An arginine on a strand of the target, a DUF2584 domain-containing protein from Bacillaceae, hydrogen-bonds to the backbone of the antibody Fv examined here. The site also includes a glutamate, a glycine-asparagine loop and a patch of phenylalanine and leucines. All structures and binding outcomes described are computed, and none has been measured in an experiment.

Target: MPMTMQANLVTTGREKRLEGNVFEVSLDGYMLFILDHPVPVQKKENSSPVGKAVIKELTWKEDTTHLVYELIDLHSVN

Starting design: VH: QITLKESGPTLVKPTQTLTLTCTFSGFSPSTKLYSDSWIRQPPGKALEWLASIFKSDKKAYNPSLKSRLTVTKDTSKNQVVLTMTNMDPVDTATYYCARDDGRGLSYWGQGTLVTVSS VL: DIQMTQSPSSLSTSVGDRVTITCRASLWVGEILAWYQQKPGKAPKLLIYDADKLQSGVASRFSGSGSGTDFTFTISSLQPEDVATYFCQQDLYYPLTFGQGTKLEIK

Binder residues are marked HC (heavy chain) or LC (light chain) and numbered sequentially along each chain. Each step modifies the parent sequence, meaning the best design so far.

## Step 1: HC S56D + K58G

In CDR-H2, HC Ser56 hydrogen-bonds to target Glu19, and HC Lys58 lies against it. With both mutations, predicted affinity decreases sharply, and the parent sequence stays. The variant cannot be placed reliably. Adding a negative charge and removing a positive one beside a glutamate is probably unfavorable, though neither mutation is isolated.

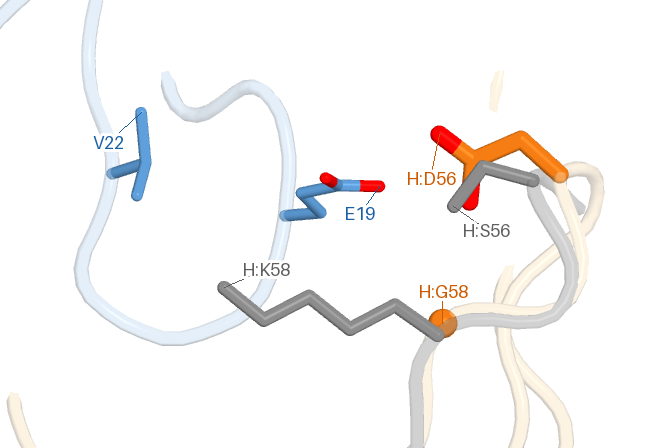
HC S56D + K58G overlaid on the earlier pose, with old side chains gray, new ones orange, and target Glu19 and Val22 blue. These views use one predicted model apiece and draw its polar contacts as dashes; some don't hold up in repeat predictions, and the text doesn't count them.

## Step 2: LC W28D

LC Trp28, in CDR-L1, rests on target Lys43, Val50 and Val77 and forms a backbone hydrogen bond with His75. Aspartate scores below the parent sequence and is dropped. Its binding mode is uncertain, but a small charged group likely covers the valines poorly.

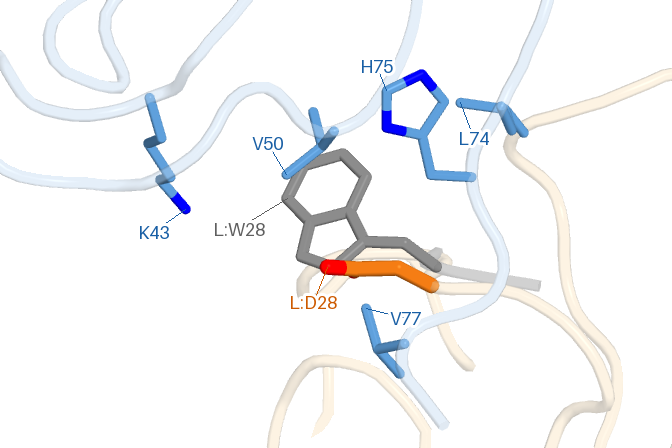
LC W28D overlaid on the earlier pose, with target Lys43, Val50, His75 and Val77.

## Step 3: HC A60L

HC Ala60, in CDR-H2, has no consistent target contact. Leucine is predicted to improve binding greatly and joins the parent sequence. It reaches target Gly20, while LC Tyr94 loses contact with target Arg17. The longer side chain probably fills space over the glycine's exposed backbone.

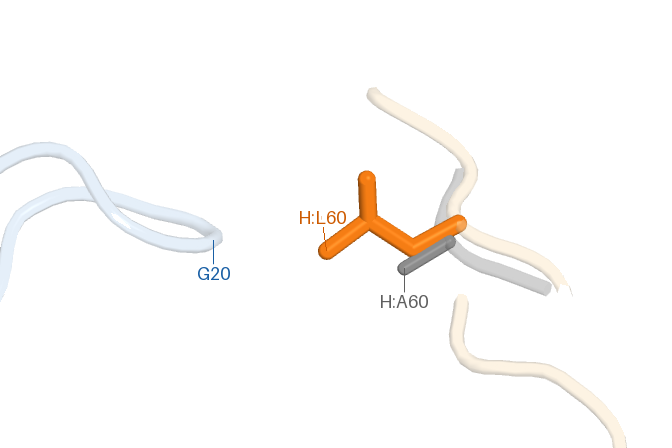
HC A60L beside target Gly20.

## Step 4: LC L92V

In CDR-L3, LC Leu92 sits against target Phe23, Leu71 and Leu74, and its backbone hydrogen-bonds to Arg17. Valine scores far below the parent sequence and is discarded. The backbone bond survives and LC Tyr94 regains target Arg17, but the hydrophobic contacts disappear. Although nonpolar, valine seems too short to reach the patch.

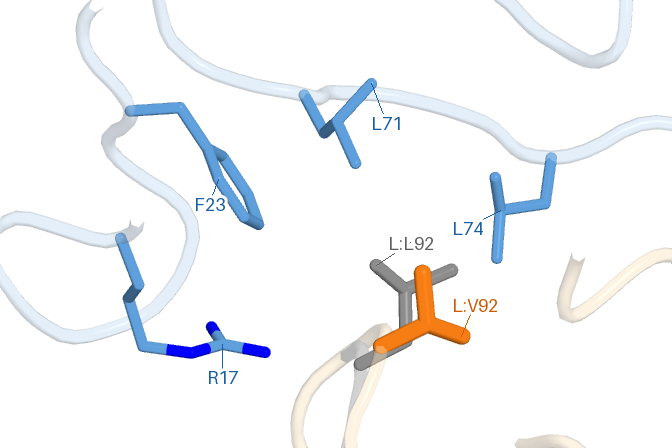
LC L92V with target Arg17, Phe23, Leu71 and Leu74.

## Step 5: LC Y94G

LC Tyr94, in CDR-L3, covers target Gly20 and Asn21, with a backbone hydrogen bond to the latter. Glycine is predicted to impair binding severely, so tyrosine stays. No dependable pose emerges. Removing the ring may both uncover the target loop and make CDR-L3 more flexible.

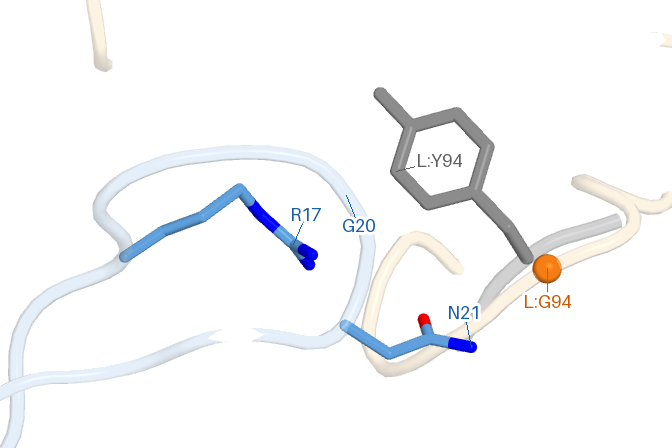
LC Y94G overlaid on the earlier pose, with target Arg17, Gly20 and Asn21.

## Step 6: LC W28D

This mutation recurs with HC Leu60 present, where LC Trp28 touches target Lys43 and Val50 and bonds to the His75 backbone. Predicted affinity decreases steeply, and tryptophan is retained. The complex is again poorly defined. Any attraction to target Lys43 apparently cannot replace the ring's packing.

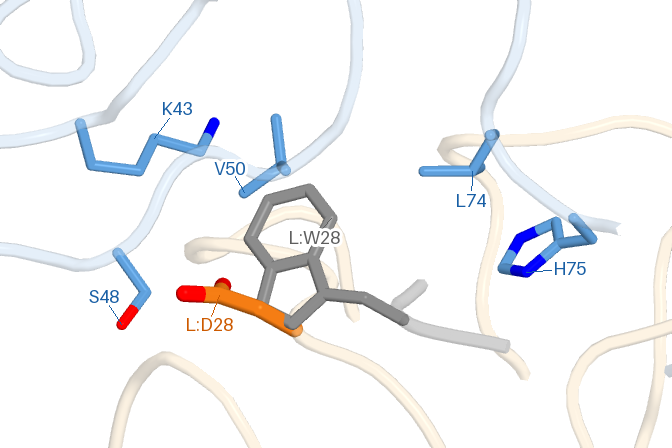
LC W28D with target Lys43, Ser48, Val50 and His75.

## Step 7: LC L92G

This mutation removes the LC Leu92 side chain that meets target Phe23, Leu71 and Leu74. The variant scores below the parent sequence and is set aside. Glycine keeps only the backbone bond to target Arg17. Elsewhere, target Glu19 gains a bond to the HC Ser56 backbone and loses contact with HC Lys58. Lost hydrophobic packing is again the likely cause, though the contacts do not clearly explain why valine fares worse.

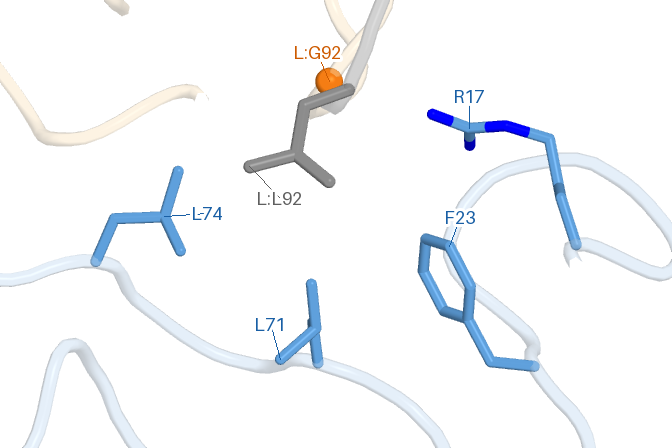
LC L92G with target Arg17, Phe23, Leu71 and Leu74.

## Step 8: LC L27S + Y93H

LC Leu27, in CDR-L1, touches target Leu74 and Ser76. LC Tyr93, in CDR-L3, contacts target Asn21, Leu71, Ile72 and Leu74 and hydrogen-bonds to the Ile72 backbone. Predicted affinity is about unchanged, and neither mutation is kept.

LC Ser27 only grazes the target, but LC Ser26 gains a backbone bond with target Val77. LC His93 retains most of the packing and hydrogen-bonds to target Asn21 and the Leu71 backbone. New polar contacts may offset those lost.

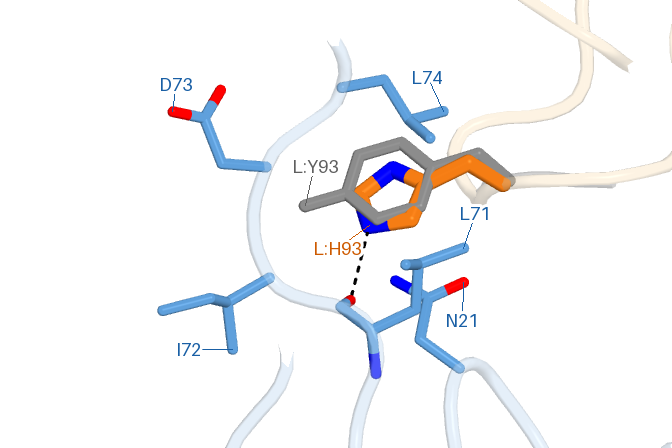
LC Y93H with target Asn21, Leu71, Ile72 and Leu74.

## Step 9: HC L33S + F54L

HC Leu33, in CDR-H1, leans on target Leu18, while HC Phe54, in CDR-H2, lies over target Glu19 and Gly20. The pair scores far below the parent sequence and is dropped. No trustworthy pose is available. Both mutations shrink nonpolar side chains, which plausibly loosens packing, but their effects cannot be separated.

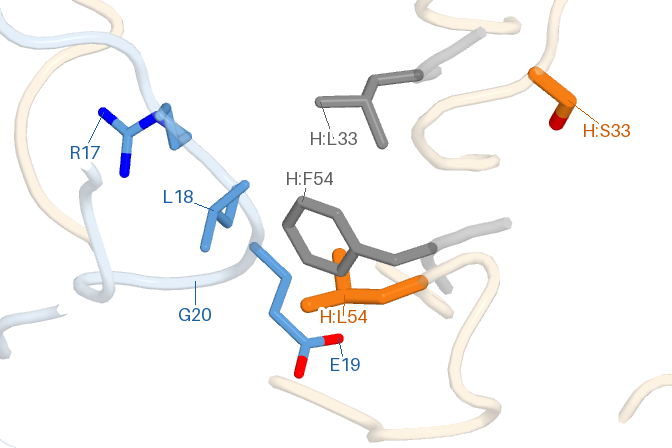
HC L33S + F54L with target Arg17, Leu18, Glu19 and Gly20.

## Step 10: HC F54Y

This mutation adds a hydroxyl to HC Phe54, the ring over target Glu19 and Gly20. Predicted affinity increases, and tyrosine is carried forward. It preserves the packing and adds a hydrogen bond to the Gly20 backbone, the likely source of the gain.

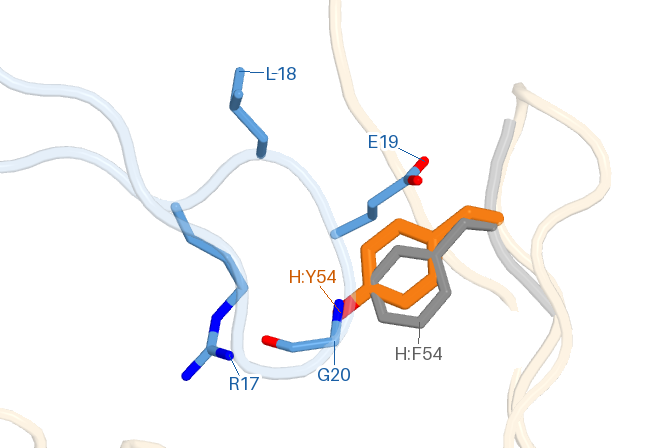
HC F54Y with target Arg17, Leu18, Glu19 and Gly20.

## Step 11: HC K58L

HC Lys58 runs alongside target Glu19. Leucine is predicted to impair binding greatly and is not adopted. The Fv takes a different pose, with HC Leu58 against target Pro38. Together with step 1, this suggests that a positive charge near the glutamate helps orient the binder.

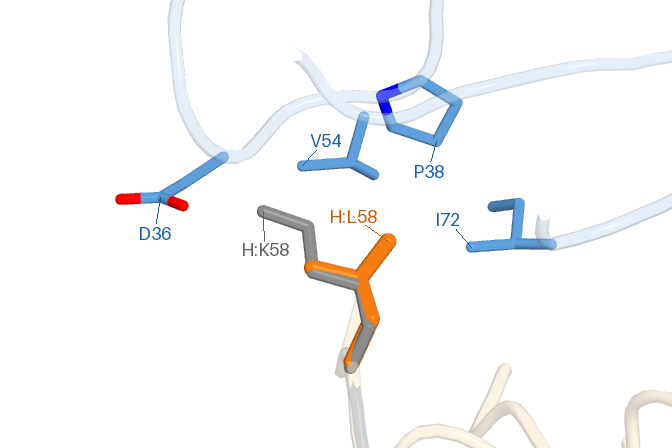
HC K58L, with the old binder overlaid on the new pose, near target Asp36, Pro38, Val54 and Ile72.

## Step 12: LC D91Q

LC Asp91, in CDR-L3, hydrogen-bonds through its backbone to target Arg17. Glutamine scores about level with the parent sequence, which keeps aspartate. The bond persists, presumably because it does not depend on the side chain.

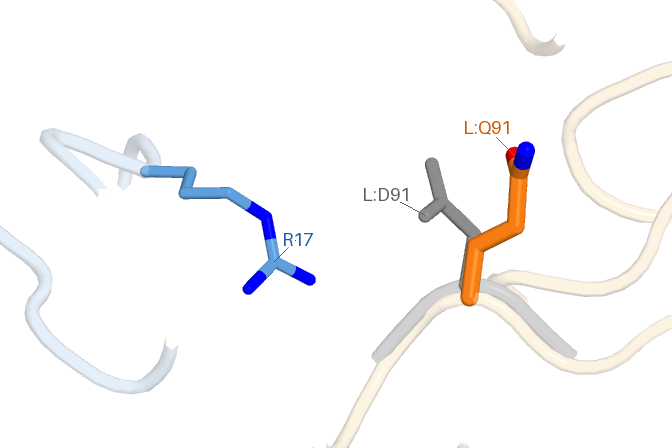
LC D91Q beside target Arg17.

## Step 13: LC W28Y + I32R

LC Trp28 contacts target Lys43, Val50, Val77 and the His75 backbone, whereas LC Ile32, also in CDR-L1, has no stable partner on the target. The pair is predicted to improve binding, and both mutations enter the parent sequence.

LC Tyr28 keeps those contacts except Lys43. LC Arg32 hydrogen-bonds to the backbone of target Glu15 and rests against Phe23. It also approaches the like-charged target Arg17, which now forms a salt bridge with LC Asp91. The added contacts may outweigh the repulsion, but neither mutation can be credited alone.

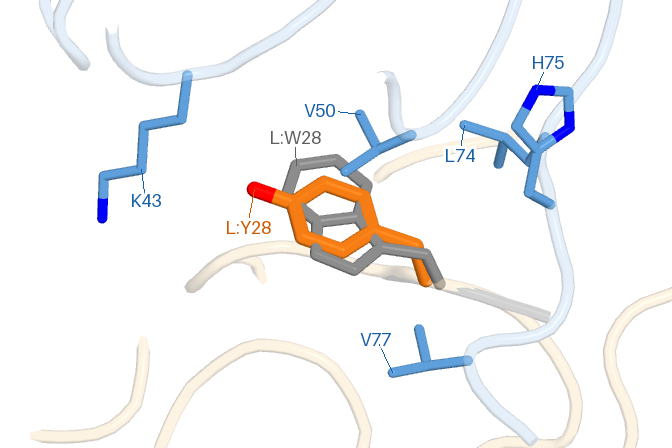
LC W28Y with target Lys43, Val50, His75 and Val77.

## Step 14: LC L92T

LC Leu92 still occupies the patch formed by target Phe23, Leu71 and Leu74. With threonine, predicted affinity decreases, so leucine stays. Only the backbone bond to target Arg17 remains. Like valine and glycine, threonine probably lacks the reach.

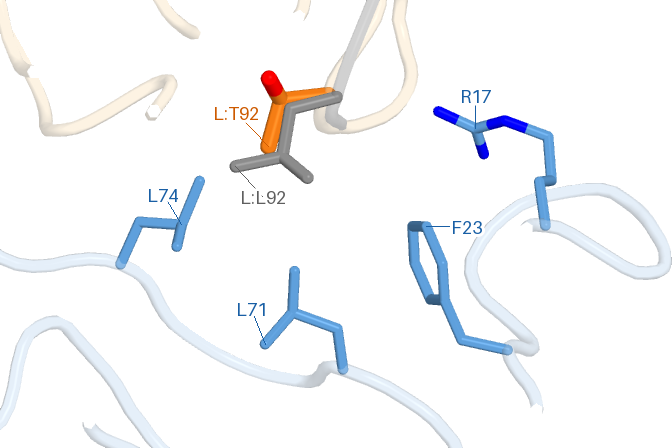
LC L92T with target Arg17, Phe23, Leu71 and Leu74.

## Step 15: LC L27Q

LC Leu27 now lies along target Leu74, His75 and Ser76. Predicted binding hardly changes with glutamine, and the parent sequence stands. Glutamine touches His75 and Ser76 and hydrogen-bonds to the Leu74 backbone. Target Val77 gains a backbone bond with LC Ser26 but loses contact with LC Tyr28, in what looks like an even trade.

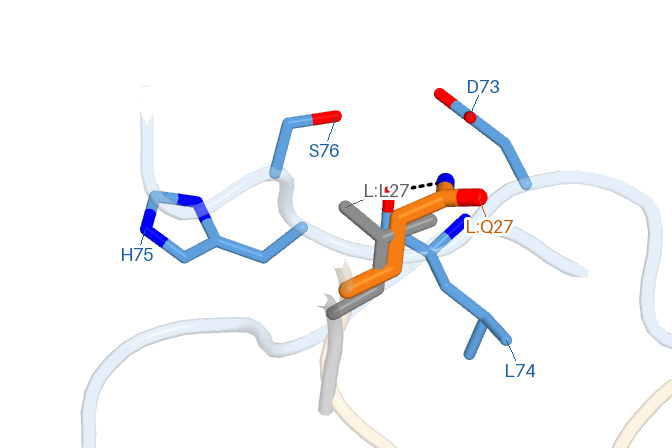
LC L27Q with target Asp73, Leu74, His75 and Ser76.

## Step 16: LC E31Q

LC Glu31, in CDR-L1, forms a salt bridge with target Lys43. Glutamine scores about the same as the parent sequence and is not kept. It makes no lasting target contact, while LC Tyr28 now meets the lysine. The bridge may contribute little, or the new packing may compensate.

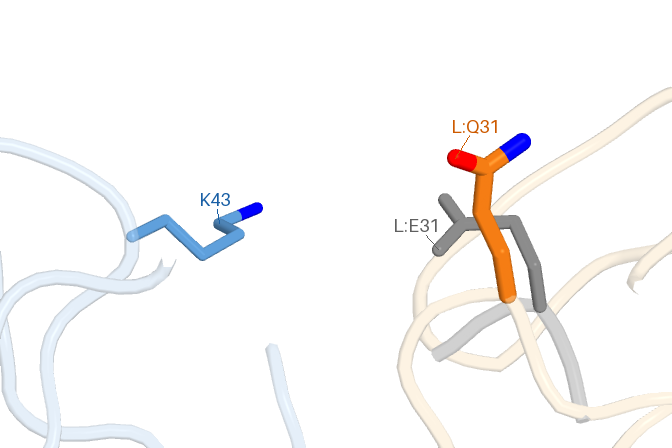
LC E31Q beside target Lys43.

## What the predictions favor

The best design carries HC F54Y + A60L and LC W28Y + I32R. It scores far above the starting design, and its interface is predicted with confidence.

Final design: VH: QITLKESGPTLVKPTQTLTLTCTFSGFSPSTKLYSDSWIRQPPGKALEWLASIYKSDKKLYNPSLKSRLTVTKDTSKNQVVLTMTNMDPVDTATYYCARDDGRGLSYWGQGTLVTVSS VL: DIQMTQSPSSLSTSVGDRVTITCRASLYVGERLAWYQQKPGKAPKLLIYDADKLQSGVASRFSGSGSGTDFTFTISSLQPEDVATYFCQQDLYYPLTFGQGTKLEIK

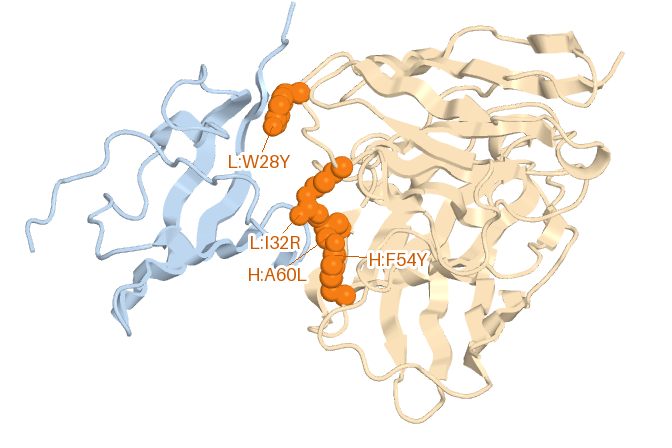
The final complex, with the target pale blue, the binder pale orange and side chains that differ from the start as orange spheres.

On the light chain, the predictions favor leucine at LC 92 to reach target Phe23, Leu71 and Leu74, an aromatic ring at LC 28 over target Val50 and Val77, and LC Tyr94 on target Gly20 and Asn21. LC Arg32 is favored together with LC Tyr28. On the heavy chain, they favor a hydrogen-bonding ring at HC 54 and leucine at HC 60 around target Gly20, with HC Ser56 and Lys58 facing target Glu19.

LC 27, 31, 91 and 93 tolerate the polar replacements tried, although LC 91 is tested only before its salt bridge appears. The changes to avoid are shorter side chains at LC 92, aspartate at LC 28, glycine at LC 94, shrinking HC 33 and 54 together, and removing the positive charge beside target Glu19.